# Fitting a minibinder to a DUF1573 domain-containing protein

A surface of loops and exposed strands, rich in polar and charged side chains, poses a chemical problem: water already satisfies most of its groups. A binder must replace the hydrogen bonds it displaces and offset the cost of holding flexible segments still. Here that surface belonged to a DUF1573 domain-containing protein from Bacteroidota, and the binder was an 89-residue miniprotein.

Target sequence: MKTIFLTIVSFCFSAFAYTQETNTVVTDNPNAPEISFDKEAHDFGKIEKAGNGSCIFKFTNIGKEPLTLTNVKASCGCTTPYWPKEPIESGKSAEIKVKYDTNRIGKFSKTISVYSNAKTSMKRLKISGEVYDPYDAGAPIKEESPFSPKAQ

Starting binder: QHFISYNMNGPNGRPRLLSRRQLRETIRYLRRNIRILRRMGSPRARRIIRGIRRLIRRLRRAARRRDPRAMQRLMYWYDDANDALVQAQ

Here is the predicted structure of the unmutated complex.
Amino acid sequence: MKTIFLTIVSFCFSAFAYTQETNTVVTDNPNAPEISFDKEAHDFGKIEKAGNGSCIFKFTNIGKEPLTLTNVKASCGCTTPYWPKEPIESGKSAEIKVKYDTNRIGKFSKTISVYSNAKTSMKRLKISGEVYDPYDAGAPIKEESPFSPKAQ
Amino acid sequence: QHFISYNMNGPNGRPRLLSRRQLRETIRYLRRNIRILRRMGSPRARRIIRGIRRLIRRLRRAARRRDPRAMQRLMYWYDDANDALVQAQ
């Protein structure tokens, strides 16, 4: 019963989730800080092995009270986030820098979870791309991970 | 919940093996996540479980063969598994 219920609700929420894909705890503070990202995904395209795997996610505190990032976590040791520890004042912007390990050959898609005291307490960012080795011409294609999201 | 992370690059970026302790901790962590995924019961959770079981078999084989290149690649699979676990929640 619950499993079928959850599956149906998940499918329906997929149709609505275009606008509501967040698991947020809503507070009663109308002045609470709120985090707004210029972009929530970054596609590196194709990168050479040992190439530049760094990108920036700029965000703004669009609430009235100071915004503090409490944690920024990547799901993979291959992805390293750097974020400001100081509070971000109302209307001010700051950056999260993200560095991917470009010694890892192949396609990638990784998630960064941004935790804060904002009304939307957790935001997910995504990086994607493909690392190739230009000096390994003729090498067979690396075996694909069984966890790779083939658009799934 | 935090995944276990190891530096799989030795000097000059050369691959290295997990120690016996590190391998045991990695497998224990993966098995614990299988139990969590079983409680979810979704088709996505079942696919991830199959992937984790395959990863455990391959990690054990790479350790038995003392194959650091295979181990490094499998720890890339391990990182992918952690990303899939985050997305499944």

All structures and outcomes were computed, with nothing measured in a laboratory. Each mutant was made from the running best and compared with it. Initially this was the starting design, which could not be placed reliably on the target, so its residues had no assignable contacts.

## The binder's ends and third helix

H2N+V86E replaced a histidine in the binder's N-terminal loop and a valine in helix 3. The pair was expected to leave binding about as it was. The mutant's placement was also uncertain, so no partner could be named for the added acid.

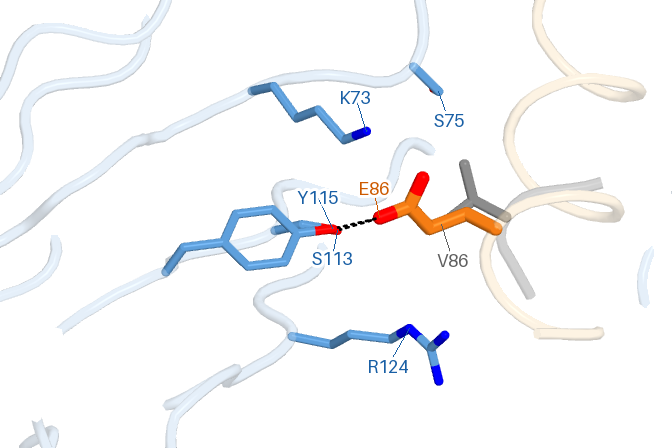
V86E is shown near target Lys73, Ser75, Ser113, Tyr115 and Arg124, with the old side chain gray, the new one orange and target residues blue. Throughout, dashed lines are the polar contacts of just the one model drawn; some don't hold up in repeat predictions, and the text doesn't count them.

Q89Y put an aromatic ring in place of the binder's C-terminal glutamine. Computed against the running best, the outcome was essentially flat. Tyr89 only grazed target Arg124, probably too lightly to matter.

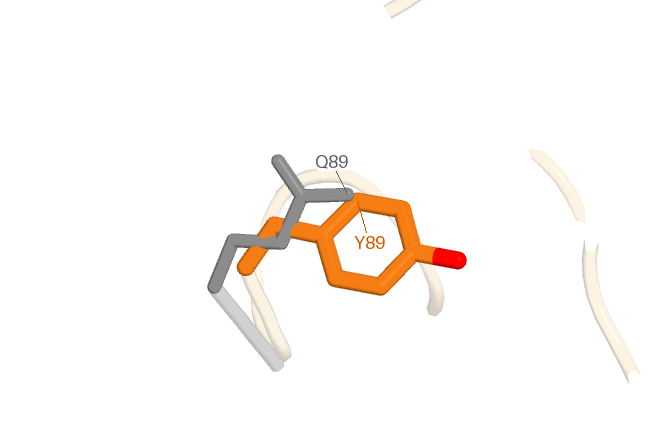
Q89Y is shown with the old binder laid onto the new pose and no target residue close enough to draw.

D79M+D83N neutralized two aspartates one turn apart on helix 3. These substitutions were expected to lower affinity for the target. No dependable pose emerged. Losing negative charge may have hurt, but the two effects could not be separated.

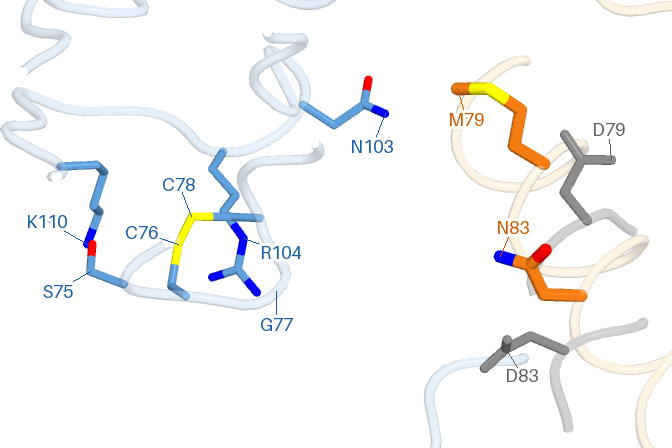
D79M+D83N is shown with target Ser75 through Cys78, Asn103, Arg104 and Lys110.

D79E+A84Y lengthened one helix 3 acid and replaced a nearby alanine with a large ring. Relative to the running best, predicted binding deteriorated. The pose remained unresolved, but since charge was preserved, side-chain size or reach was a plausible cause.

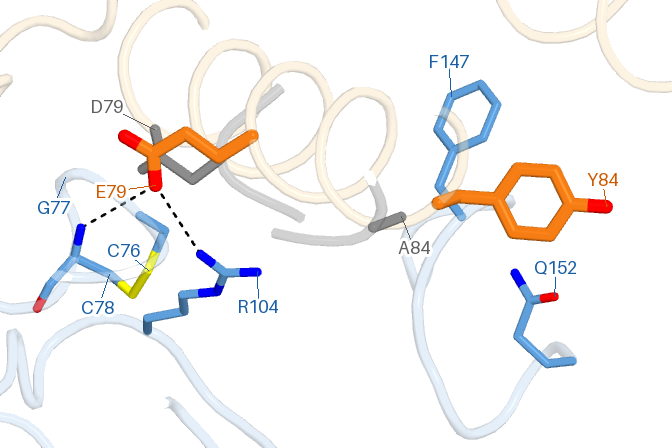
D79E+A84Y is shown with target Cys76 through Cys78, Arg104, Phe147 and Gln152.

D80L exchanged another helix 3 aspartate for a similarly branched but nonpolar leucine. The change decreased the binder's predicted affinity. Although no contacts could be trusted, this single substitution suggested that the carboxylate of Asp80 was useful.

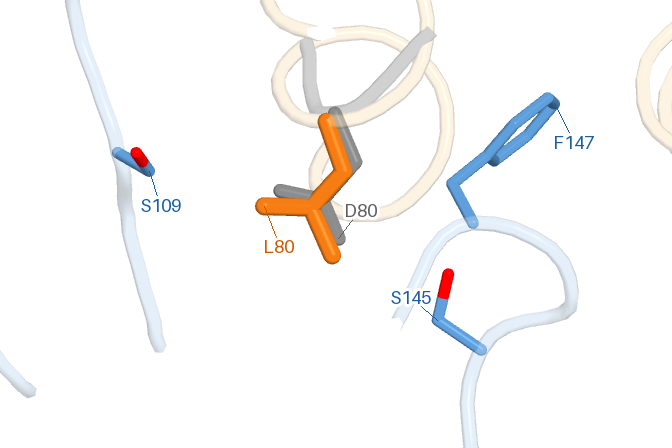
D80L is shown near target Ser109, Ser145 and Phe147, with the old binder laid onto the new pose.

H2N next appeared alone in the N-terminal loop. It was expected to leave binding roughly unchanged. Asn2 made no lasting contact with the target, consistent with the earlier neutral result involving this position.

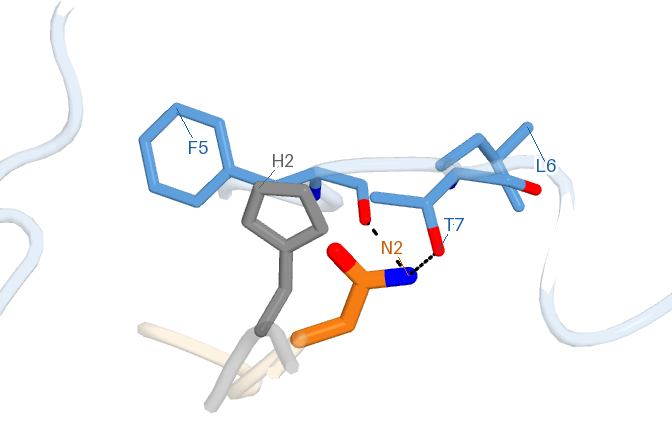
H2N is shown near target Phe5, Leu6 and Thr7, with the old binder laid onto the new pose.

D79P replaced the binder's Asp79 with proline. Against the running best, the computed outcome was negative, again without a reliable pose. Proline lacks a backbone amide hydrogen and may have disturbed helix 3. However, every mutant altering position 79 fared worse, so the loss of aspartate itself may also have mattered.

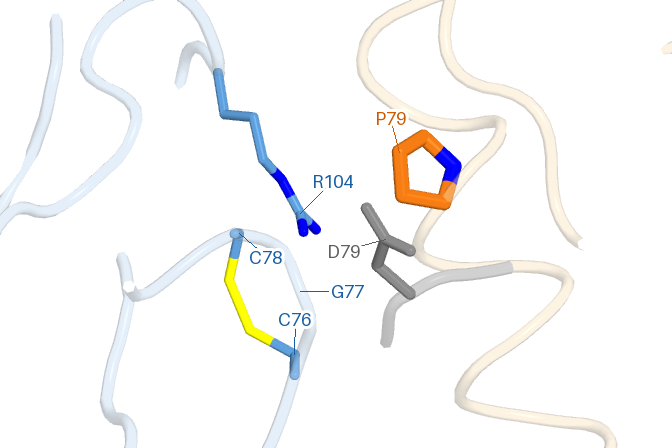
D79P is shown with target Cys76, Gly77, Cys78 and Arg104.

R58H+D80E replaced a helix 2 arginine with a shorter, mostly neutral histidine and extended the acid at position 80. The pair was expected to reduce affinity. With the placement still uncertain, contacts could not explain the loss, and either substitution might have caused it.

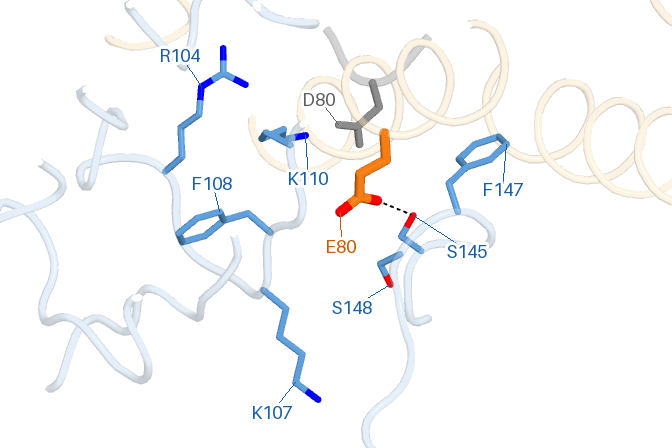
D80E is shown with target residues including Arg104, Lys110, Ser145 and Phe147.

Q87N shortened an amide side chain near the end of helix 3 by one methylene group. Relative to the running best, predicted binding improved, and Q87N was carried forward. The complex now had a credible pose, in which Asn87 hydrogen-bonded to target Thr111 and Lys126, both on strands. The shorter, less flexible amide probably met their hydroxyl and amino groups at a more suitable distance.

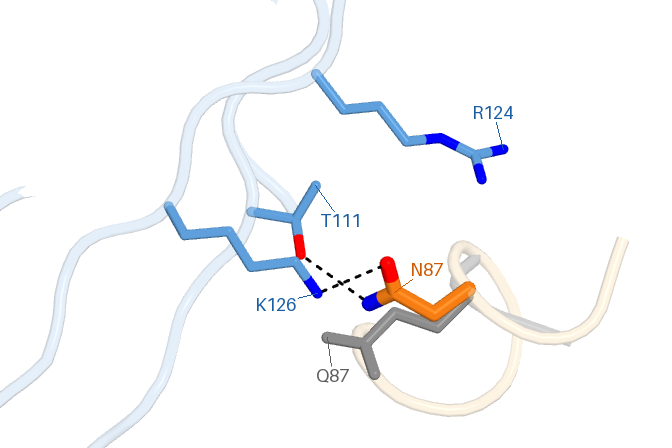
Q87N is shown with target Thr111, Arg124 and Lys126.

## The target loop around Phe147

W77F+A81L altered two helix 3 residues: Trp77 had rested against target Glu143, Ser145 and Pro146, and Ala81 against target Phe147. Together the changes decreased predicted affinity. Phe77 kept the tryptophan's partners and reached Phe147, which Leu81 also touched, but the binder shifted.

Binder Tyr76 gained a backbone hydrogen bond to target Arg104, while binder Asp80 and Asp83 formed salt bridges with target Arg104 and Lys110, respectively. In exchange, Asp83 lost its contacts with target Ser75 and Thr111, and binder Arg54 lost its salt bridge to target Glu143. The new arrangement apparently cost more than it returned.

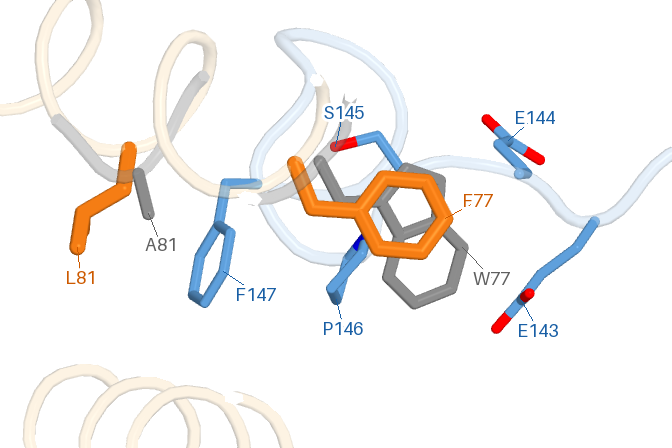
W77F+A81L is shown with target Glu143 through Phe147.

F3Y+A81L added a hydroxyl to binder Phe3, a loop residue with no persistent target partner, and again enlarged the alanine facing target Phe147. The pair was expected to weaken binding. Tyr3 lay against target Lys73 and Ser75 and hydrogen-bonded to the backbone of Ala74. Binder Tyr76 and Asp80 again engaged target Arg104. Around Phe147, binder Leu81 held contact and Trp77 gained it, but Leu55 and Ala84 lost it, suggesting that the new leucine crowded its neighbors away from the ring.

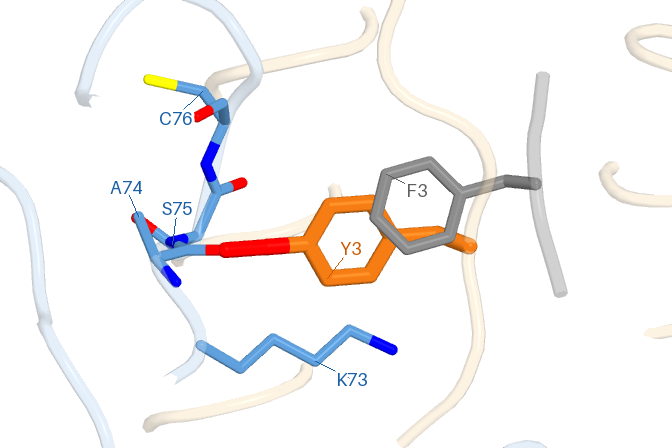
F3Y is shown with target Lys73, Ala74, Ser75 and Cys76.

F3Y+W77F combined the substitutions at the unengaged Phe3 and at Trp77, which had touched target Glu143, Ser145 and Pro146. Computed against the running best, the outcome was positive, and both substitutions joined Q87N. Tyr3 leaned on target Cys76, and Phe77 lay along the whole stretch from Glu143 to Phe147. Binder Ser5 met target Gly77, binder Ile48 reached Phe147, and binder Arg73 formed a salt bridge with Glu143. The smaller ring at binder position 77 may have let the loop settle closer, although neither substitution was tested alone.

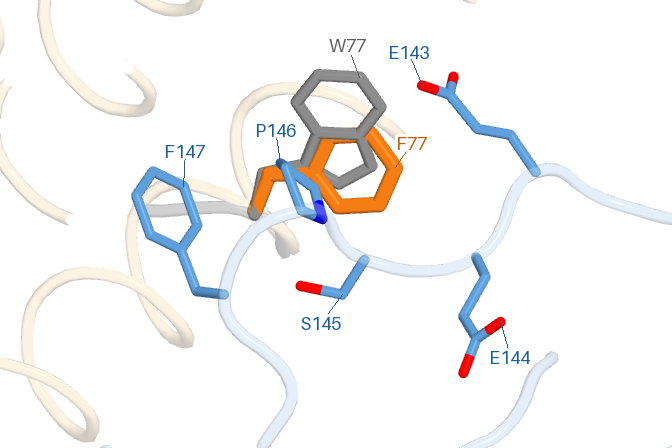
W77F is shown with target Glu143, Glu144, Ser145, Pro146 and Phe147.

I52F+A81S changed Ile52 in helix 2 and Ala81 in helix 3, both of which had pressed against target Phe147. The pair was expected to lower affinity sharply, and the binder no longer had a reliable placement. Extra bulk at position 52, a hydroxyl in nonpolar surroundings at position 81, or both could have spoiled the pocket for the target's ring.

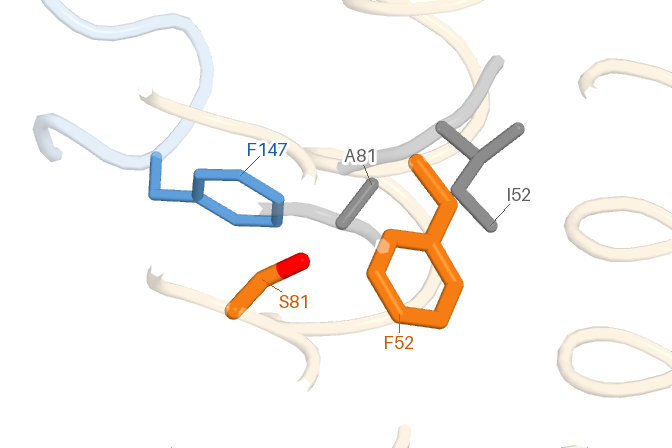
I52F+A81S is shown with target Phe147.

A81L alone then enlarged the alanine beside target Phe147. Relative to the running best, predicted binding deteriorated greatly. Leu81 still touched the ring, but binder Ile48 no longer did. Binder Ser5 also left target Gly77, and Asn87 lost its hydrogen bond to target Lys126. Leucine probably overfilled the pocket and disturbed the fit at a distance, which would also account for both earlier losses involving A81L.

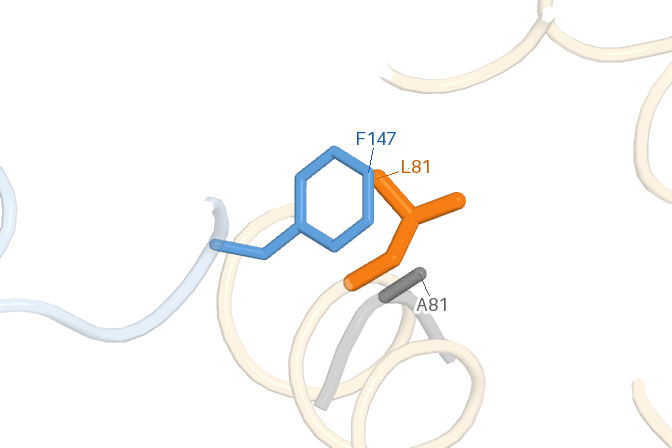
A81L is shown with target Phe147.

## The rim of the interface

R47E+A84D introduced acids at Arg47 in helix 2, which had only brushed target Gln152, and Ala84 in helix 3, which had lightly touched target Phe147. The changes greatly decreased the binder's predicted affinity. No trustworthy pose remained. A carboxylate beside the aromatic ring may have been costly to strip of water, but the charge reversal at position 47 could also have been responsible.

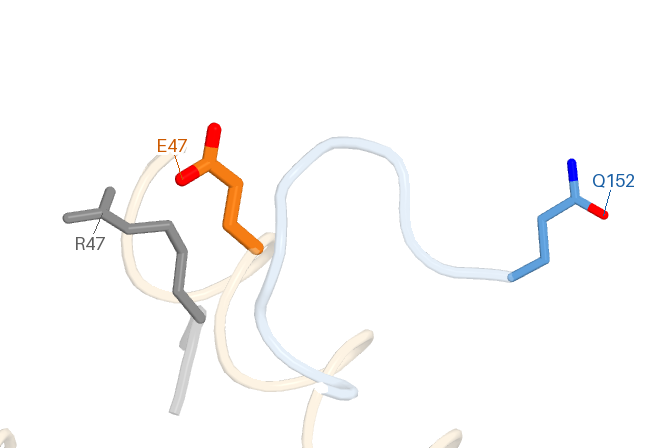
R47E is shown with target Gln152.

S42T+A88L enlarged a loop serine and a helix 3 alanine, neither in steady contact with the target. The pair was expected to improve binding and was kept. Thr42 and Leu88 likewise found no lasting partners, although binder Gln89 gained a backbone hydrogen bond to target Arg124. An indirect effect on the helix end was possible, but the contacts did not establish the cause or which substitution mattered.

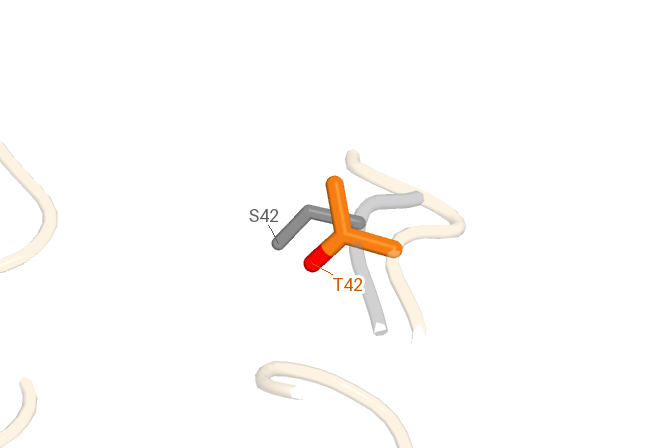
S42T is shown with no target residue close enough to draw.

## The whole interface

The overall best design carried F3Y+S42T+W77F+Q87N+A88L. It was predicted to bind far better than the start, with a confidently modelled interface.

Final binder: QHYISYNMNGPNGRPRLLSRRQLRETIRYLRRNIRILRRMGTPRARRIIRGIRRLIRRLRRAARRRDPRAMQRLMYFYDDANDALVNLQ

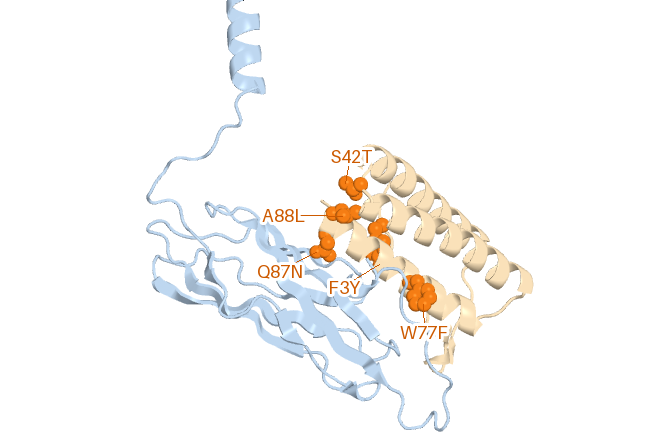
The final complex is shown with the target pale blue, the binder pale orange and side chains that differ from the start as orange spheres.

The predictions favored a snug nonpolar pocket for target Phe147, lined by binder Ile48, Ile52, Leu55, Phe77 and a small Ala81. Phenylalanine at position 77 was favored together with Tyr3 against target Cys76, while Thr42 and Leu88 helped as a pair without steady contact.

Around that pocket, they favored complementary polar groups. Binder Arg58 and Arg73 paired with target Glu143, and binder Asp79 and Asp80 with target Arg104 and Lys110, respectively. Binder Asp83 hydrogen-bonded to target Ser75 and Thr111, and the short amide of Asn87 to target Thr111 and Lys126. In hindsight, the aspartates' contacts offered a plausible reason for the early losses on helix 3.

The clearest things to avoid were leucine at binder position 80 or 81 and proline at 79. Paired substitutions also warned, less specifically, against lengthening or neutralizing the aspartates, removing Arg58, enlarging Ile52, making Ala81 polar, and placing acids at 47 and 84. Overall, the predictions favored leaving room for the target's ring and meeting its polar surroundings with short acids and amides along helix 3.